# Side-chain changes in a minibinder against a Ranavirus RNA polymerase subunit

The target was a DNA-directed RNA polymerase II subunit from Ranavirus.

Target sequence: MDPKLVENVAAMLSSRGCGSPCELKFRTWQDLGHECVNPPQGYAIWYASCPVAAPFMKRFEPEPDAVNLLIYETSITFDAVKKLAAIDNLETFPAASFQFNLAKLIPRHVLWKRLNDPGYPKGAKFYPRLLVSDPACKYHGFRRGDLVHVHPHDVYVVI

Starting binder sequence: MKVFEFDFTTVLSKEQIIKVADSMLKDYAENKKEDPDDYSVRVEPLSKGKNDFKAVRISIYKR

Structure prediction before any mutation:
């Protein structure tokens, strides 16, 4: 695995407020790729070296009580994208996403309110929209309905 | 030769996107311990839709 990728995954988790170890460590995961042996509490991290397609989907078992991060090195089929998107405790990333520390490249994005928080504004639908697929949303783990401050002062609703 | 491509749906301004692209070029070359002047970066729009979203492709080429 690329050391820069490992470093940038750890940076992402740190930006989420995770109490992660100093360095993420991985071990071989069958012939599929690698799995993290020391993930932050509540996370499971998977690195797929094979194409994410039907054969992979039959063998991949996300950890049920964790936020699962699936990083794929090569390719993902449209059908696999749809099936993985239906899994609530799973986030997927192309490995290329971790060539950079995204937080250093874009303005600060800060979670303001989640949909069910006390004081969630009734007029949230009138804020400018931020797609949940936006790399900033994926990086920070924002969910649909989240209200996000984008530096310097703009507020967006995640959709 | 294109060596990197990143698709970016974003709310950032054009000026901010250009800064991101320039920073990606510099970081890409630095990570490979090469001269940034051996590379070029291109930003091109991906969406011509009517919506509020900008979609761009940032591509890095080696000379």
């Amino acid at each position: 695995m690329d050391p820069k990728l490992v470093e940038n995954v750890a940076a992402m988790l740190s930006s989420r407020g995770c109490g992660s170890p100093c360095e993420l460590k991985f071990r071989t995961w069958q012939d599929l790729g690698h799995e993290c042996v020391n993930p932050p509490q509540g996370y499971a991290i998977w690195y797929a070296s094979c194409p994410v397609a039907a054969p992979f989907m039959k063998r991949f078992e996300p950890e049920p009580d964790a936020v699962n991060l699936l990083i794929y090195e090569t390719s993902i089929t449209f059908d696999a994208v749809k099936k993985l998107a239906a899994i609530d405790n799973l986030e997927t990333f192309p490995a290329a996403s971790f060539q950079f520390n995204l937080a250093k490249l874009i303005p600060r994005h800060v979670l303001w309110k989640r949909l069910n928080d006390p004081g969630y504004p009734k007029g949230a639908k009138f804020y400018p929209r931020l797609l949940v697929s936006d790399p900033a949303c994926k990086y920070h783990g924002f969910r649909r309905g989240d209200l996000v401050h984008v530096h310097p002062h703009d507020v967006y609703v995640v959709i | 030769m294109k060596v990197f491509e990143f698709d970016f749906t974003t709310v950032l301004s054009k000026e901010q996107i250009i800064k991101v692209a320039d920073s990606m070029l510099k970081d890409y070359a630095e990570n490979k311990k090469e001269d940034p002047d051996d590379y070029s970066v291109r930003v091109e729009p991906l969406s011509k839709g009517k919506n509020d979203f900008k979609a761009v492709r940032i591509s890095i080429y080696k000379r």

All structures, and all gains, losses and ties in binding, were computed rather than measured.

## The binder's helix and the loop before it

The first candidate combined T10S, M24L and K26R. In the binder, loop residue T10 grazed target D134, helix residue M24 lay against target F100 and L105, and K26 had no stable contact. The variant was predicted to bind worse and was dropped. It could not be placed reliably on the target, and no single change could be blamed.

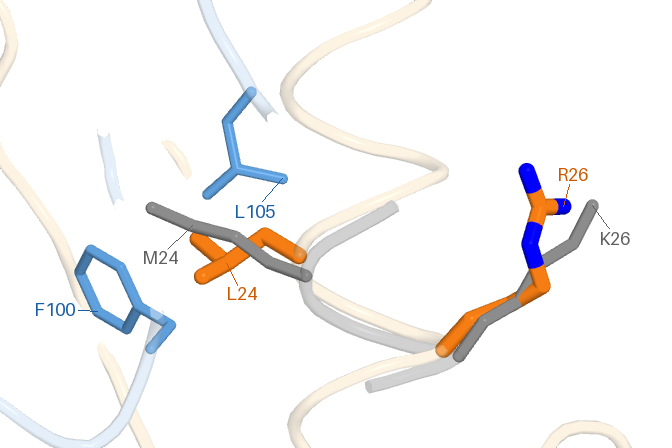
M24L and K26R near target F100 and L105, with old side chains in gray, new ones in orange and target residues in blue. Throughout, dashed lines are the polar contacts of just the one model drawn; some don't hold up in repeat predictions, and the text doesn't count them.

T9E and V20F replaced a loop threonine that touched target L131 and a helix valine that touched target L105. In short, predicted binding was far worse, and the starting sequence remained the working design. No dependable complex emerged. Either a charge beside a leucine or a bulky ring in place of valine may have disrupted the fit.

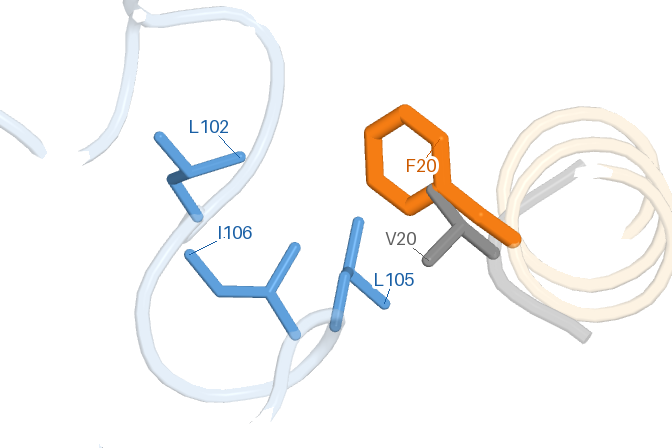
V20F with target L102, L105 and I106.

M24V alone shortened the side chain resting on target F100 and L105. Under this change, predicted affinity fell sharply, and methionine stayed. The binding geometry was uncertain, but valine probably lacks the reach of methionine, and its branching near the backbone suits a helix poorly.

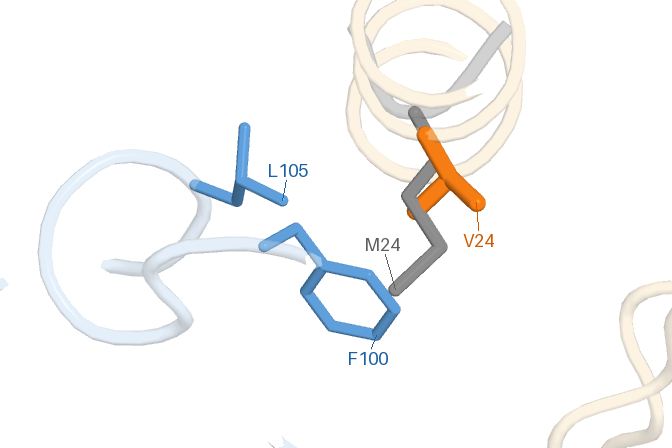
M24V with target F100 and L105.

V11I enlarged a loop residue in contact with target L130 and Y156. It left the binder about equally potent in the prediction and was not adopted. Isoleucine kept both neighbors and reached target V150, while binder L12 lost target I106, so gain and loss may have cancelled.

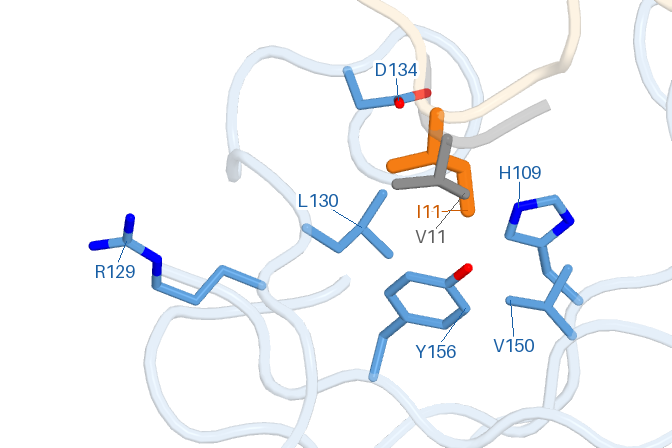
V11I among target L130, V150 and Y156.

## The first strand and its neighbors

F4L and F53M replaced two binder rings: F4 on the first strand, against target A96, Q99 and F100, and F53 on the third, against target R129, L131 and I159. The variant was modelled to be about as good a binder as the working design, which was retained. L4 touched target A96, S97 and F100, whereas M53 held no lasting contact. Binder F6 gained target S97 and F100, and binder T9 gained a backbone hydrogen bond to target D134, perhaps offsetting weaker coverage elsewhere, including at target L105 and I106.

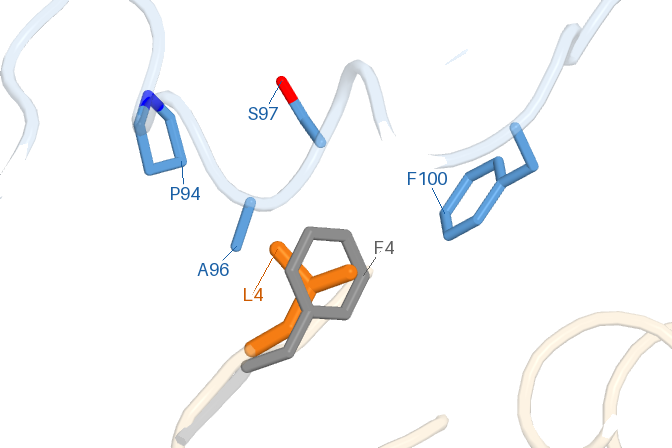
F4L near target A96, S97 and F100, with the old binder laid onto the new pose.

F6W enlarged a first-strand ring that lay on target P135. The takeaway was that predicted binding improved, and W6 entered the working design. Tryptophan still met P135, while binder F4 lost target A96 and binder F53 lost target I159. These contacts did not explain the gain, although a broader ring may cover the proline better.

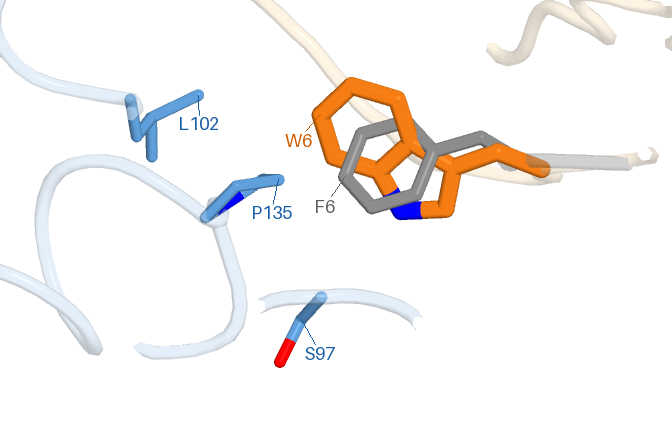
F6W with target S97, L102 and P135.

V11P altered the loop valine beside target L130 and Y156. This variant was a keeper, predicted to bind better. Proline touched target V150, H153 and Y156. Binder F4 and W6 both gained target S97, F4 traded target Q99 for A96, and binder M24 left target L105. Proline restricts the backbone and may have set the loop in a favorable shape, which isoleucine would not have enforced.

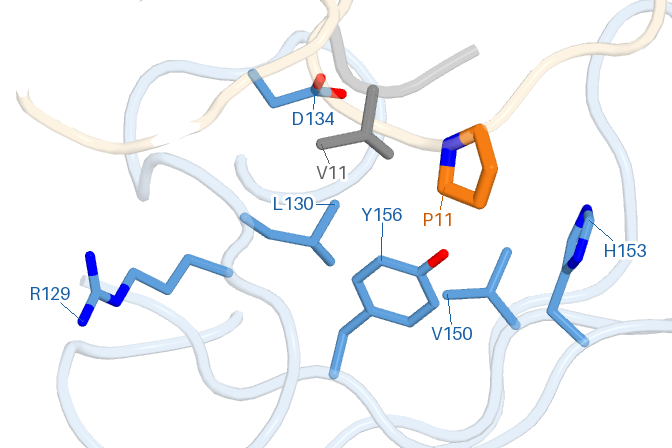
V11P with target L130, V150, H153 and Y156.

The next candidate carried F4Q, F8K and N51R. Binder F4 had covered target A96, S97 and F100, F8 had touched target L102 and P135, and N51 had made a backbone hydrogen bond to target R129. Put briefly, the computed result was much worse, and the changes were discarded. No trustworthy placement was found. Replacing two interface rings with polar side chains plausibly removed important nonpolar packing, though N51R may have contributed.

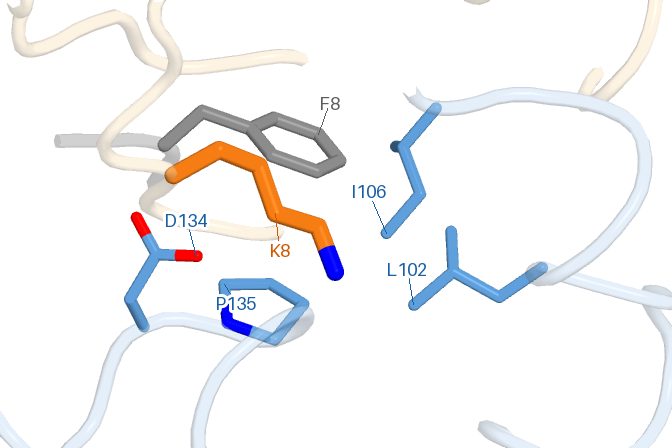
F8K near target L102, I106 and P135, with the variant laid onto the earlier design's pose.

W6M came with the helix changes K14E and D27E. In the working design, W6 spanned target S97, F100, L102 and P135, D27 touched target F100, and K14 had no regular partner. Under these changes, expected affinity dropped steeply, and none was kept. M6 reached only P135, E27 stayed on F100, and E14 remained unengaged. Binder F4, F8 and T9 also lost interactions. Loss of the broad ring was a likely cause, but it was not isolated.

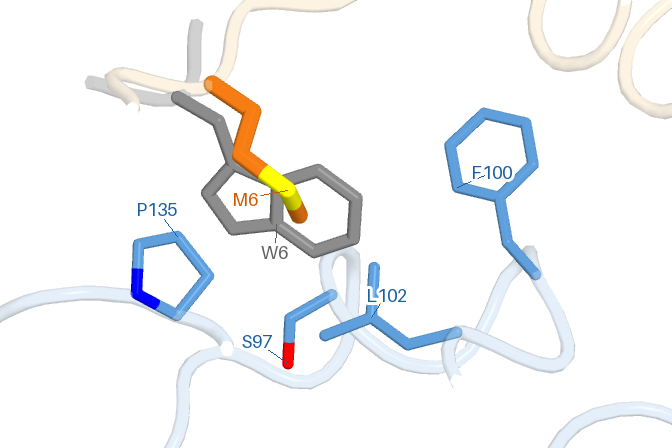
W6M with target S97, F100, L102 and P135.

## Around target Q99, F100 and L105

D27I made the helix residue against target F100 nonpolar. It rendered the binder neither more nor less potent by computation, so D27 remained. Isoleucine also lay on F100, but binder Q16, V20 and I60 lost target P107, L105 and F100, respectively. A better chemical match to the ring may have been offset by those losses.

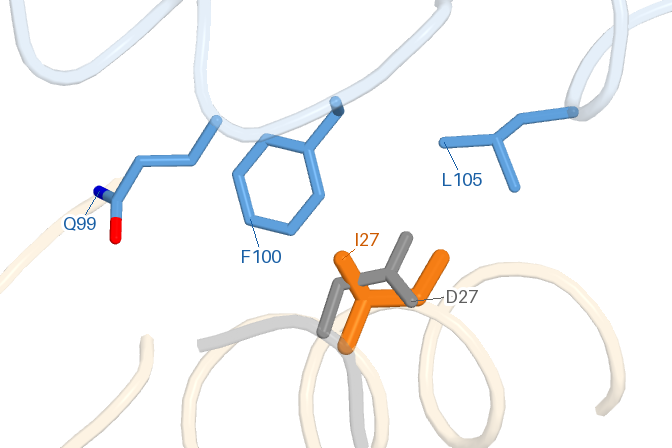
D27I with target Q99, F100 and L105.

D27N and I60K changed two binder residues that touched target F100, one from the helix and one from the third strand. The variant was a poorer predicted binder than the working design and was set aside. N27 only brushed target Q99 and F100, and K60 made no persistent contact. Binder Y28 also lost F100, and binder N31 lost its hydrogen bond to the Q99 backbone. Thinner packing around F100 probably mattered, even though binder S23 now reached it.

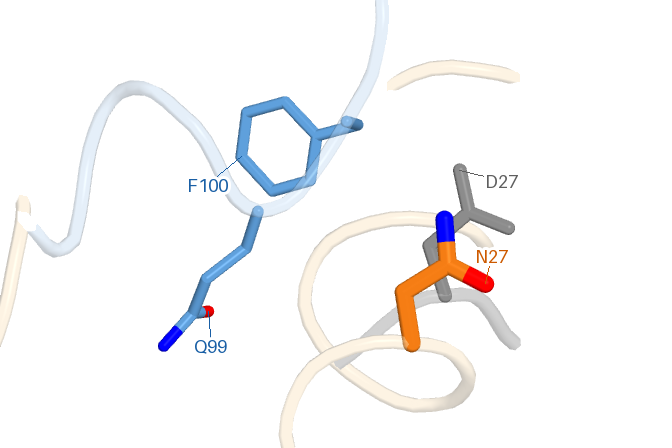
D27N with target Q99 and F100.

W6Y, M24Y and N51W were tried together. Binder W6 had contacted target S97, F100, L102 and P135, M24 had touched F100, and N51 had hydrogen-bonded to target R129. The upshot was that modelled binding deteriorated, and the working design stood. Y24 kept F100 and W51 lay against target R129, L131 and I159, but Y6 held only P135 and binder F4 lost its packing. The new loop contacts apparently could not make up for a loosened first strand.

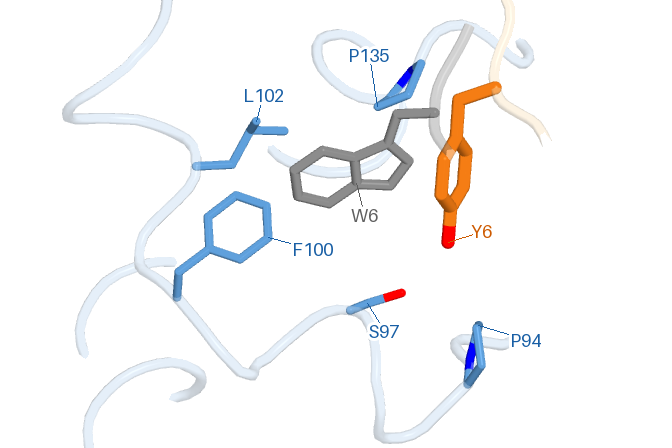
W6Y with target S97, F100, L102 and P135.

N31R replaced a helix asparagine that hydrogen-bonded to the backbone of target Q99. The variant was dropped, with weaker predicted binding. Arginine formed a salt bridge with target D2 and leaned on Q99, but binder Y28 lost target Q99 and F100, and binder F4 lost target S97. In this setting, the salt bridge seemed worth less than the hydrogen bond and packing given up.

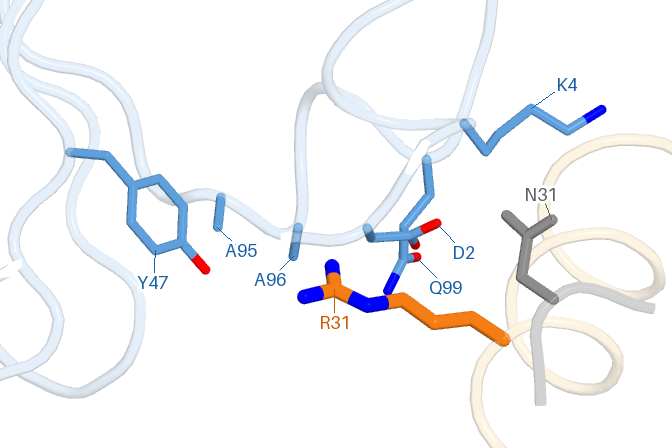
N31R with target D2, K4 and Q99.

V20L lengthened the helix residue on target L105, while S47K altered a second-strand residue with no consistent contact. In a word, the prediction was better, and both were carried forward. L20 still met L105, and K47 found no stable partner. Leucine favors helices and may fill this space more snugly, although neither change was tested alone.

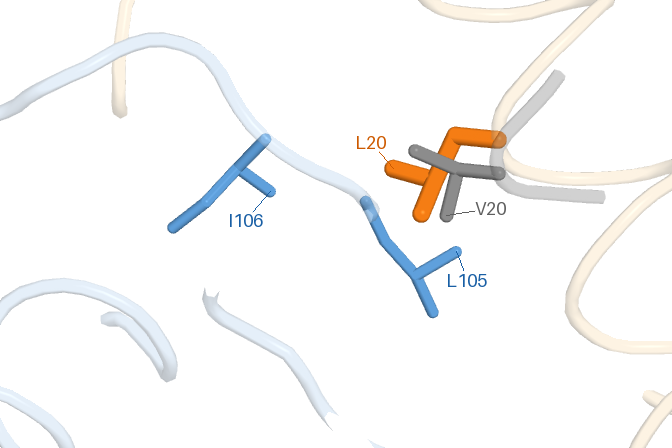
V20L with target L105 and I106.

Y28W, N31R and R63N followed. Binder Y28 had rested on target Q99 and F100, N31 had bonded to the Q99 backbone, and R63 had no steady partner. Under this combination, computed affinity moved far downward, and it was rejected. The complex was too uncertain to interpret. Tryptophan may have crowded the Y28 site, but its effect could not be separated from the others.

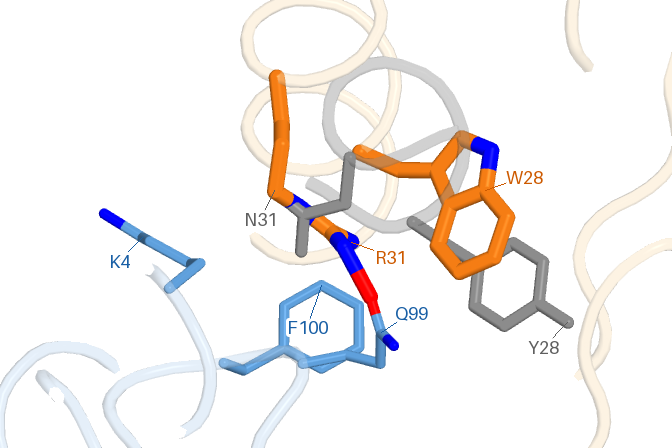
N31R and Y28W with target K4, Q99 and F100.

S23D, D27I and N31R ran along one face of the binder's helix. S23 had skimmed target L105, D27 had touched target F100, and N31 had bonded to the backbone of target Q99. Together they rendered the binder more potent in the prediction, and all three joined the working design. D23 lay against L105, I27 bridged F100 and L105, and R31 paired with target D2 while touching target K4. Earlier, D27I alone had been neutral and N31R alone unfavorable. The gain may therefore have come from S23D, from cooperation along the helix, or from the background that now included L20 and K47.

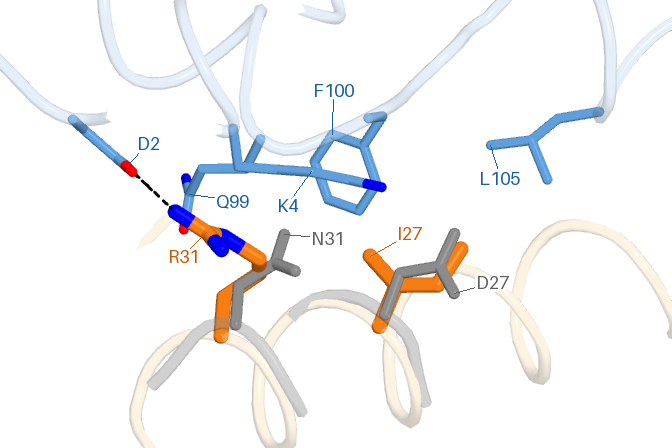
N31R and D27I with target D2, K4, F100 and L105.

## The rings of the first strand

F8Y added a hydroxyl to the binder ring that touched target L102 and P135. The variant was predicted to be a far worse binder than the working design, and F8 stayed. Tyrosine kept P135 but lost L102. Binder T10 and Y28 lost target D134 and F100, respectively, while binder R31 gained target Q99. This nonpolar site probably could not accommodate the hydroxyl without shifting the binder.

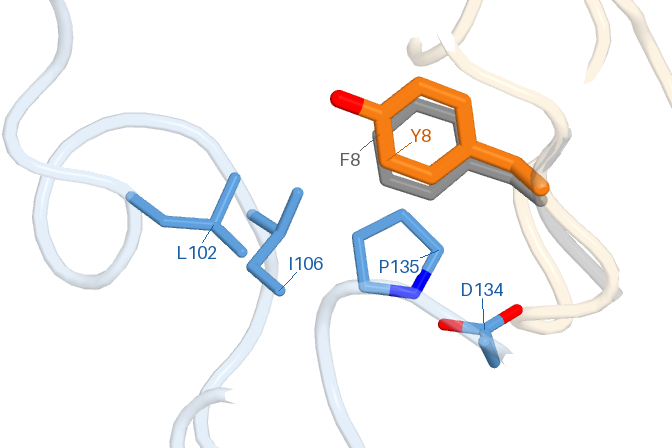
F8Y with target L102, I106, D134 and P135.

F4M put a flexible nonpolar chain in place of the ring on target A96, S97 and F100. The takeaway was that predicted binding held steady, and F4 was retained. Methionine kept the same neighbors, although binder D23 lost target L105. Together with the earlier leucine variant, this suggested that position 4 needs nonpolar bulk more than a ring.

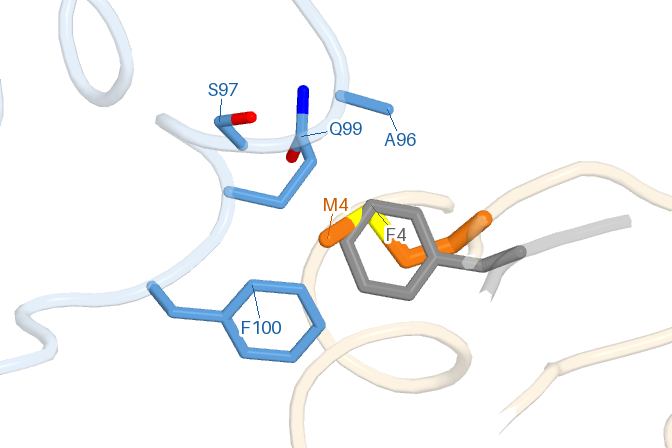
F4M with target A96, S97, Q99 and F100.

## The interface as a whole

The best design carried F6W, V11P, V20L, S23D, D27I, N31R and S47K, and was predicted to bind far better than the starting binder, in a confidently modelled complex.

Final binder sequence: MKVFEWDFTTPLSKEQIIKLADDMLKIYAERKKEDPDDYSVRVEPLKKGKNDFKAVRISIYKR

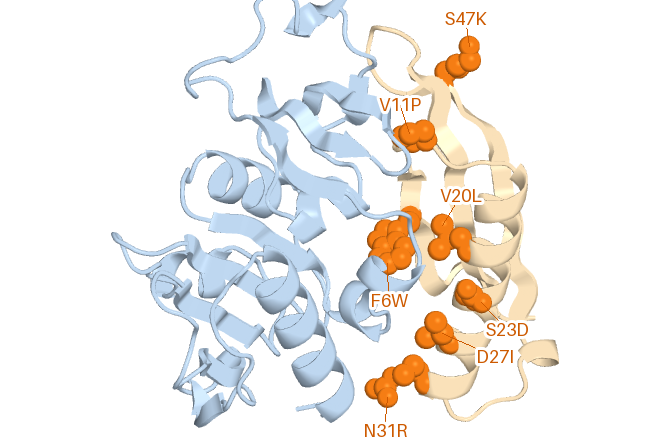
The whole final complex, with the target in pale blue, the binder in pale orange and side chains that differ from the start as orange spheres.

The predictions favored nonpolar coverage of target F100, L102, L105 and P135. On the binder's first strand, that meant tryptophan at 6, phenylalanine at 8 and a sizeable nonpolar residue at 4. In the following loop, they favored proline at 11 against target V150 and Y156, with binder T9 and T10 hydrogen-bonding to target D134. Binder F53 covered target R129, L131 and I159, but appeared replaceable when changed alongside F4L.

On the binder's helix, the favored set was L20, M24, I27 and Y28 across target F100 and L105. A salt bridge from binder R31 to target D2 accompanied a predicted gain only together with D23 and I27. The clearest things to avoid were a hydroxyl on the ring at 8 and valine at 24. Combined changes also argued, less directly, against smaller residues at 6, polar residues at 4 or 60, a charge at 8 or 9, and large rings at 20 or in place of Y28. New contacts tended not to improve predicted binding when they came at the cost of packing around target F100.